Q: What is the target, and where does the binder sit?

A: It is a thioesterase domain-containing protein from Sphingomonas. A 65-residue minibinder lies across a site made of helices, strands and loops, including the C-terminal tail. All structures and binding effects here are computed from modelled interfaces, not measured.

Q: The target sequence is: MAIWTRPIDLAQLNTLGEGVLPGLLEIEFTDHGDDWLRARMPVGRKVHQPFGRLHGGASVVLAETVASVAGAMAVPDGKVTVGLDINANHVRAARDGYVHATAKAEQLGRTTQVWTIRIEDDAGKLICLSRMTAAVIDAAAG

The starting binder is: SFVVLNIYVDGATKAELKRTIRLVKRILKSKRFRDSKALKEGLKYFEENEDKPEKVKKFIVAAPS

This is the structural model for those sequences.
């Protein structure tokens, strides 16, 4: 059963980052399934740590971006999600090519969501494993 | 935190479109979205097409102002 409350339009989702952090890192949404959303990020100089490997913080930006967008697509009209917590375990280096983040829904509650994000290199090897918790709130609040 | 609002219509009854218009107006009163160009343009589109709700097709994706 698909979790999305509206169809996924990858081209439209890819406009969200224009001129701000996700676009600056060239994050691109690439694919989706019934309970997951995927994006990629190129690994080059702008996301390298000082010794030429993917910066762990850039992996977290990718993970949070994909899970936050996925969460927003899985709530009723008039609701938004706000990230509360994200963790990350960095388990393999990456130097070039792309890394691919898949955010998969673990729990979609009325007021909270839990997402697991796996980031893999072009060969499918795990780079980073994250979990994100988001709150579901009324878009008109505040 | 990365906050995204989306509103999707692909064919509607008159009642459904009216409800969507009221929802977007309420969101536009909030501090979070009151300056959203995407929501203002979407509202205008919905209002201009109230007489043919079954033909409405619009996907709004908005970030907070």
């Amino acid at each position: 059963m698909a979790i999305w409350t509206r169809p996924i339009d990858l081209a439209q989702l890819n406009t969200l980052g224009e001129g701000v952090l996700p676009g600056l890192l060239e994050i691109e949404f690439t694919d989706h399934g019934d309970d997951w959303l995927r994006a990629r990020m190129p690994v080059g100089r702008k996301v390298h740590q000082p010794f030429g490997r993917l910066h762990g913080g850039a992996s977290v930006v990718l993970a949070e971006t994909v899970a936050s967008v996925a969460g927003a697509m899985a709530v009723p009209d008039g609701k938004v999600t706000v990230g509360l917590d994200i963790n990350a375990n960095h388990v393999r280096a990456a130097r070039d090519g792309y890394v691919h983040a898949t955010a998969k829904a673990e729990q979609l509650g009325r007021t909270t969501q839990v997402w697991t994000i796996r980031i893999e290199d072009d060969a499918g090897k795990l780079i980073c494993l994250s979990r994100m918790t988001a709150a579901v709130i009324d878009a008109a609040a505040g | 935190s990365f906050v995204v609002l989306n509103i999707y219509v692909d064919g509607a009854t008159k009642a459904e479109l009216k409800r969507t218009i009221r929802l977007v107006k309420r969101i536009l009163k909030s501090k979070r979205f009151r300056d959203s160009k995407a929501l203002k343009e979407g509202l205008k589109y919905f209002e201009e097409n109230e007489d043919k709700p079954e033909k409405v097709k619009k996907f709004i994706v908005a970030a907070p102002s």

What comes of changing the binder's valine 4 to serine, leucine 5 to isoleucine, isoleucine 7 to leucine and isoleucine 27 to methionine?

A: This is predicted to be harmful, so the starting design stays. Binder Val4 and Leu5, in the first strand, originally cover target Leu16, Ala72 and Val80. The mutant cannot be placed reliably. Polar serine may suit that greasy surface poorly, but its effect is not isolated.

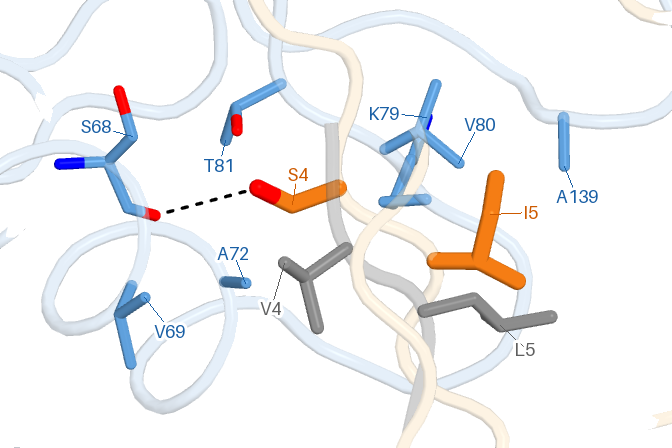
Valine 4 to serine and leucine 5 to isoleucine, with old side chains gray, new ones orange and target residues, including Ala72 and Val80, blue. Here and below, any dashes link polar atoms that lie close in one sampled model; a bond that most other predictions lack is treated as absent in the text.

Q: What about phenylalanine 33 to tryptophan with alanine 62 to valine?

A: The pair is predicted to be helpful and is carried forward. In a binder loop, Phe33 rests against target Val80 and Ala139; tryptophan, with its ring NH, instead hydrogen-bonds to Ala139's backbone. Binder Val62 newly grazes target Leu16, while Lys31 loses its backbone bond to target Gly142. Either mutation could supply the gain.

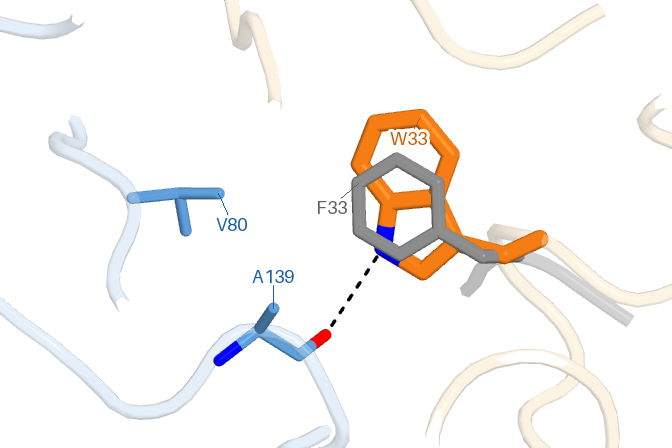
Phenylalanine 33 to tryptophan, beside target Val80 and Ala139.

Q: And phenylalanine 2 to leucine, valine 3 to alanine, tyrosine 8 to isoleucine and valine 61 to phenylalanine?

A: These are predicted to be very harmful, leaving no dependable pose. Binder Phe2 had lain against target Pro22, Thr65, Ser68 and Val69, Val3 against target Val80, and Tyr8 against target Arg6 and Pro7. Smaller replacements may cover these surfaces poorly.

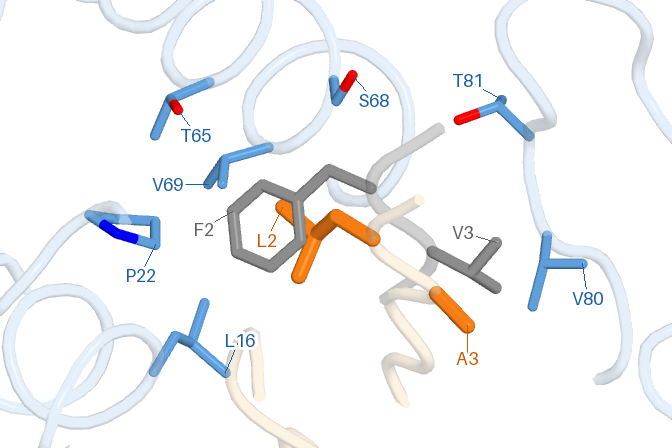
Phenylalanine 2 to leucine and valine 3 to alanine, overlaid on the earlier pose near target Thr65 and Val80.

Q: How does asparagine 6 to arginine fare with phenylalanine 59 to asparagine?

A: It is predicted to be very helpful, giving the best design so far. Binder Arg6 still contacts target Arg6 and Met73, but trades a hydrogen bond to that arginine for one to target Thr5 and a salt bridge with target Asp77. Its longer polar reach may outweigh the like charge nearby. Binder Asn59 gives up packing against target Arg6 but keeps the backbone bond to target Gln12. Neither mutation can take sole credit.

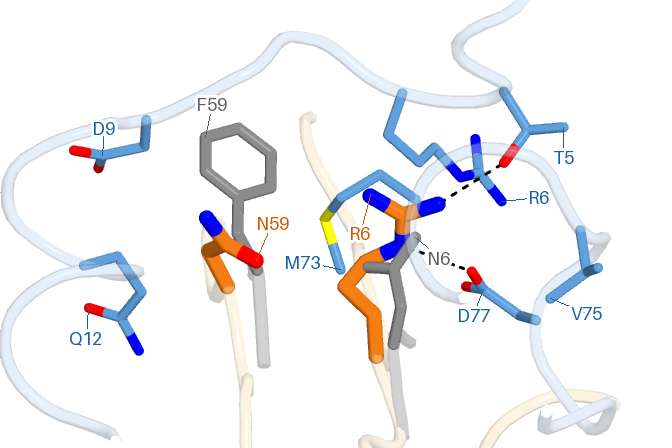
Asparagine 6 to arginine and phenylalanine 59 to asparagine, with target Thr5, Arg6, Gln12 and Asp77.

Q: What of leucine 5 to phenylalanine and arginine 32 to lysine?

A: Together they are predicted to be very harmful, and the binder's placement becomes uncertain. A rigid ring may fit target Val80 less well than leucine, and lysine may not reproduce arginine's hydrogen bond to the backbone of target Ala141.

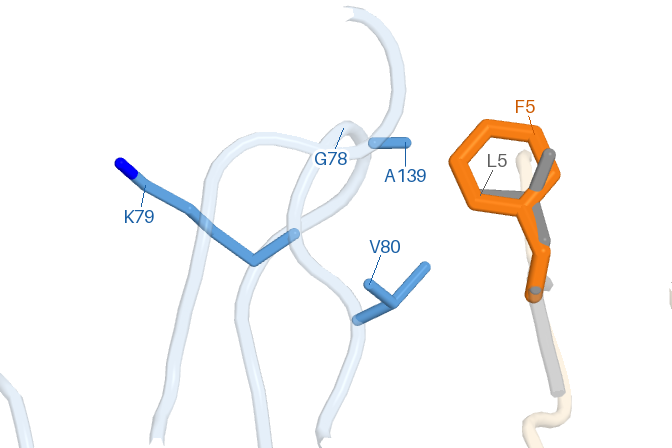
Leucine 5 to phenylalanine, near target Gly78 and Val80.

Q: And isoleucine 7 to asparagine with valine 62 to aspartate?

A: This mutant is predicted to be very harmful and has no trustworthy pose. Binder Ile7 only brushes target Asp77 and Gly78, as Val62 does target Leu16, so the contacts do not explain such a large loss.

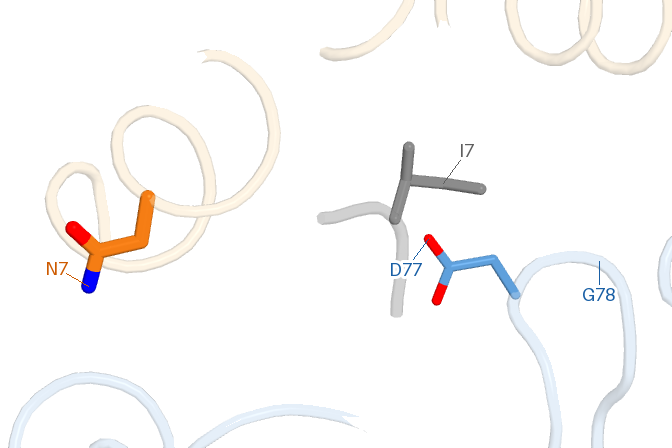
Isoleucine 7 to asparagine, overlaid on the earlier pose beside target Asp77 and Gly78.

Q: What follows from phenylalanine 2 to tryptophan, valine 4 to isoleucine, arginine 32 to glutamine and valine 61 to isoleucine?

A: The set is predicted to be harmful. Binder Trp2 adds contact with target Leu16, and Ile61 with target Met73. However, Gln32 lacks the hydrogen bond to target Ala141, and binder Arg6 loses its salt bridge. Extra packing apparently does not guarantee a better design.

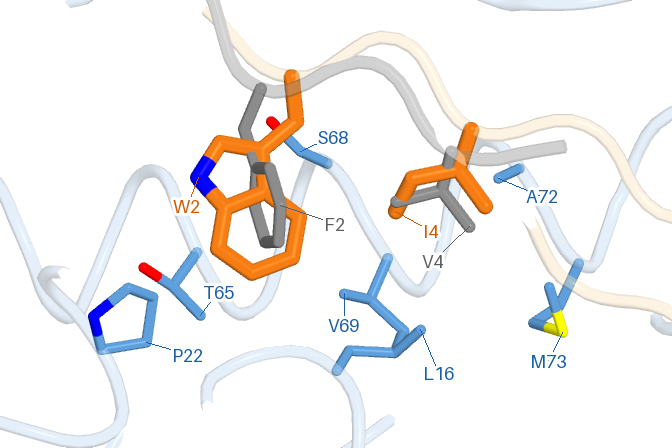
Phenylalanine 2 to tryptophan and valine 4 to isoleucine, with target Leu16, Val69 and Ala72.

Q: How about valine 4 to leucine, leucine 5 to glutamate, arginine 6 to proline and valine 62 to threonine?

A: They are predicted to be very harmful, and no clear arrangement emerges. Proline cannot make arginine's bonds to target Thr5 and Asp77 and tends to disrupt strands, while glutamate would bring charge beside the target's nonpolar Val80.

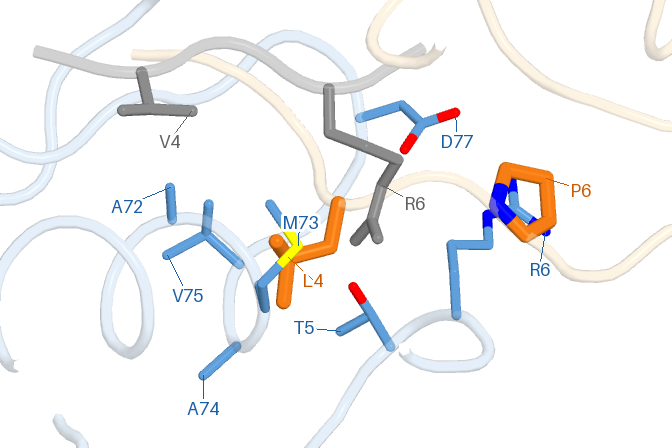
Arginine 6 to proline and valine 4 to leucine, overlaid on the earlier pose near target Ala72 and Met73.

Q: And serine 1 to lysine, arginine 6 to asparagine, tyrosine 8 to tryptophan and alanine 63 to leucine?

A: This combination is predicted to be very harmful, with its contacts unresolved. Asparagine gives up arginine's reach, and the other mutations may disturb binder Ser1's hydrogen bond to target Gly83 or Tyr8's fit against target Pro7.

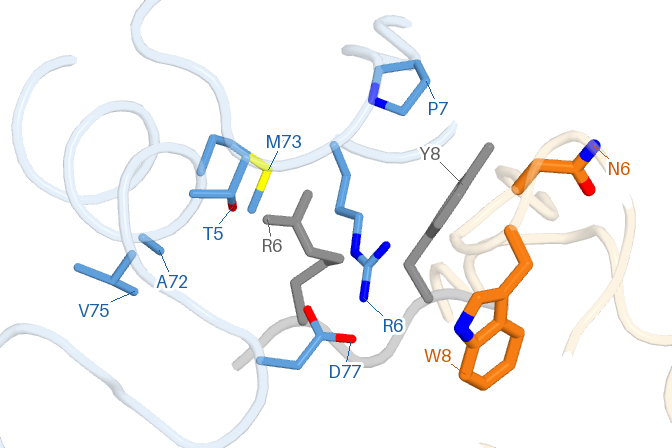
Arginine 6 to asparagine and tyrosine 8 to tryptophan, overlaid on the earlier pose near target Arg6, Pro7 and Asp77.

Q: What does arginine 6 to phenylalanine do alongside arginine 32 to lysine?

A: It is predicted to be very harmful. The ring nestles against target Arg6, Leu13, Ala72 and Met73 but forfeits the bonds to target Thr5 and Asp77. Binder Lys32 loses the bond to target Ala141 and merely skims Gly142 on that tail. Packing seems a poor substitute for these polar contacts.

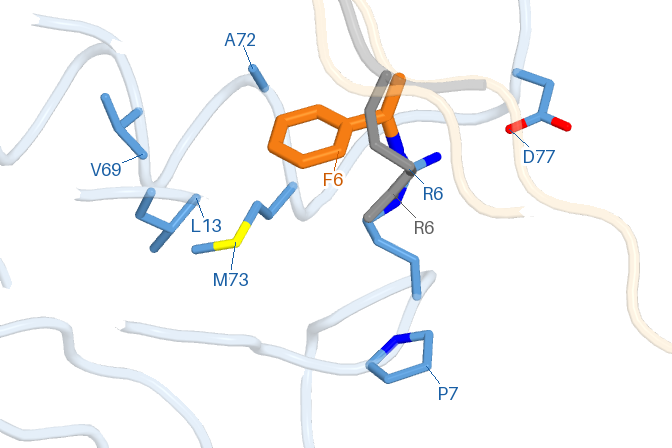
Arginine 6 to phenylalanine, among target Leu13, Ala72 and Met73.

Q: And arginine 6 to valine with isoleucine 27 to tyrosine?

A: That too is predicted to be very harmful. Valine contacts only target Arg6, probably being too short to reach further. In the binder's helix, Tyr27 keeps target Ala139 and adds Ala140, but binder Tyr8 loses a backbone bond to target Asp77.

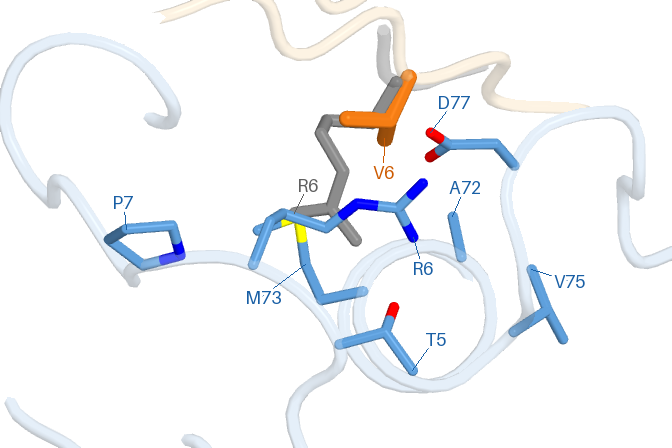
Arginine 6 to valine, near target Thr5, Arg6 and Asp77.

Q: What about phenylalanine 2 to lysine and leucine 23 to isoleucine?

A: The pair is predicted to be very harmful, with no convincing placement. Lysine puts charge where a ring met target Pro22 and Val69, and isoleucine's different branching might disturb packing against target Asp77 and Gly78.

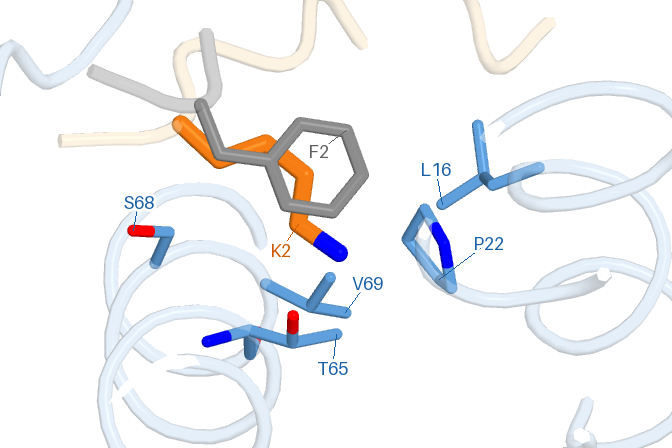
Phenylalanine 2 to lysine, overlaid on the earlier pose near target Pro22 and Val69.

Q: How do serine 1 to alanine, arginine 26 to threonine, lysine 31 to glutamate and alanine 63 to phenylalanine fare?

A: They are predicted to be very harmful, leaving the pose in doubt. Threonine cannot keep binder Arg26's salt bridge with target Asp138, and alanine lacks serine's hydroxyl for bonding to target Gly83. Either loss could matter.

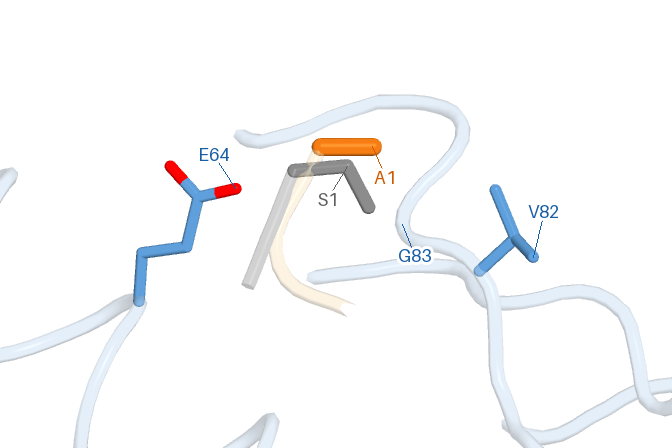
Serine 1 to alanine, beside target Glu64, Val82 and Gly83.

Q: And phenylalanine 2 to serine with arginine 6 to aspartate?

A: This is predicted to be very harmful, and no reliable complex results. Serine removes the ring lying against target Thr65 and Val69, while aspartate may be repelled by target Asp77, arginine's former partner.

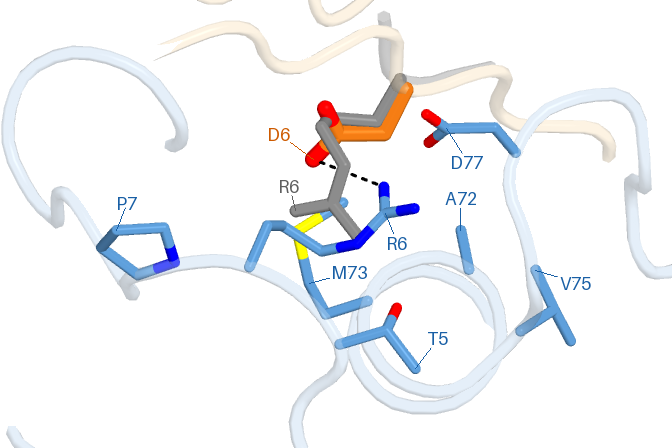
Arginine 6 to aspartate, near target Arg6 and Asp77.

Q: What of isoleucine 27 to valine, valine 61 to leucine, alanine 63 to methionine and proline 64 to alanine?

A: The set is predicted to be helpful and becomes the best design so far. Binder Leu61 adds target Leu13 to Gln12 and Leu16, and Met63 settles onto that same Leu16, which alanine hardly reached. Fuller coverage of this helix may explain the gain, though no mutation is isolated. Val27 keeps contact with target Ala139, and binder position 64 still has no steady partner. Binder Arg6 loses its salt bridge but bonds to target Pro7's backbone, suggesting the bridge is dispensable.

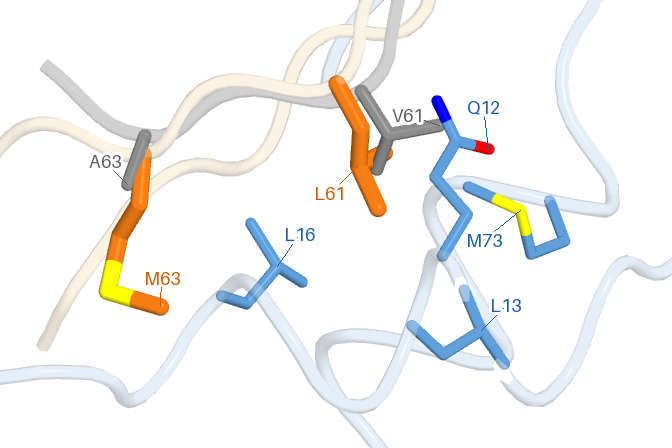
Valine 61 to leucine and alanine 63 to methionine, with target Gln12, Leu13 and Leu16.

Q: How about phenylalanine 2 to valine, tryptophan 33 to lysine, asparagine 59 to aspartate and leucine 61 to isoleucine?

A: These are predicted to be very harmful, with no settled pose. The original residues contact target Thr65, Ala139 and the helix carrying Gln12, so several parts of the interface may suffer at once.

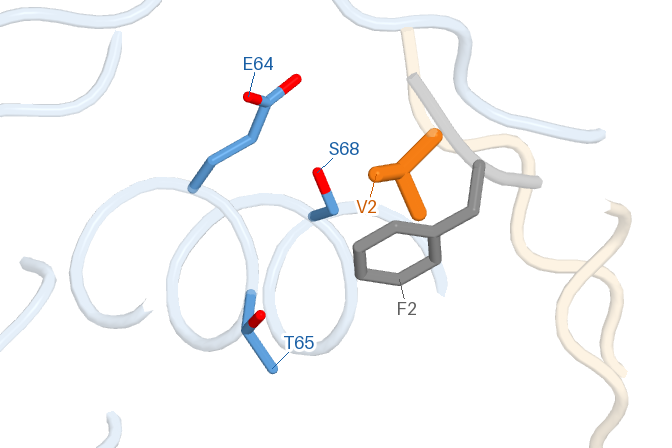
Phenylalanine 2 to valine, near target Glu64, Thr65 and Ser68.

Q: And phenylalanine 2 to glutamine, leucine 5 to tyrosine, arginine 6 to glutamate and arginine 32 to leucine?

A: This mutant is predicted to be very harmful and cannot be positioned with confidence. Glutamate and leucine side chains cannot donate the arginines' hydrogen bonds to the target backbone at Pro7, Met73 and Ala141, which plausibly contributes.

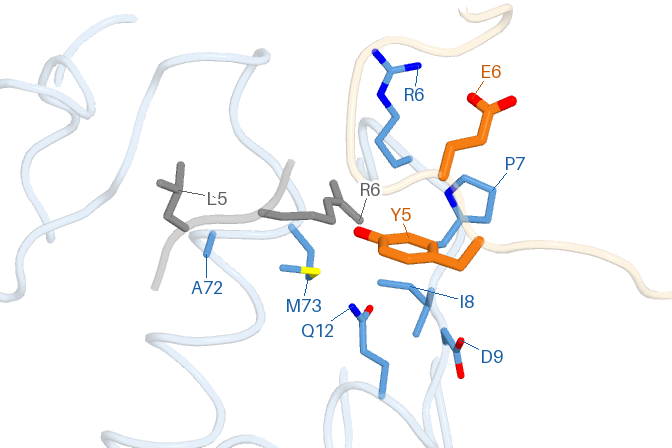
Arginine 6 to glutamate and leucine 5 to tyrosine, overlaid on the earlier pose near target Arg6, Pro7 and Met73.

Q: Which design is best overall?

A: The one carrying Arg6, Val27, Trp33, Asn59, Leu61, Val62, Met63 and Ala64 is predicted to be far better than the start, with a confidently modelled interface. Its sequence is: SFVVLRIYVDGATKAELKRTIRLVKRVLKSKRWRDSKALKEGLKYFEENEDKPEKVKKNILVMAS

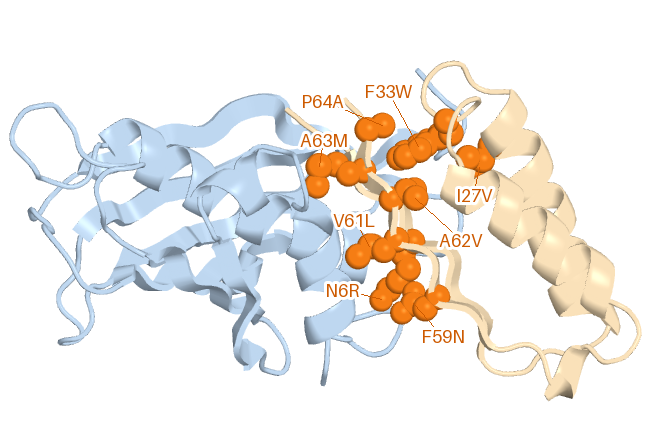
The final complex, target pale blue and binder pale orange, with side chains that differ from the start as orange spheres.

Q: What does this target want from a binder?

A: The predictions favor compact nonpolar side chains at binder positions 3 to 5, covering target Val80, Leu16 and Ala72, flanked by Ser1 and the aromatic Phe2 and Tyr8. Binder position 6 does best with arginine, a long hydrogen-bond donor. Along the target's Gln12 helix, they favor polar Asn59 and hydrophobic Leu61 and Met63 on the binder. For the target's tail, they favor binder Arg26 as a salt-bridge partner, with Arg32 and Trp33 bonding to the backbone.

They disfavor mutants with small or polar residues at binder position 2, aromatic or charged ones at 5, or replacements for arginine at 6 and 32. Because the mutations come in groups, each preference remains an inference.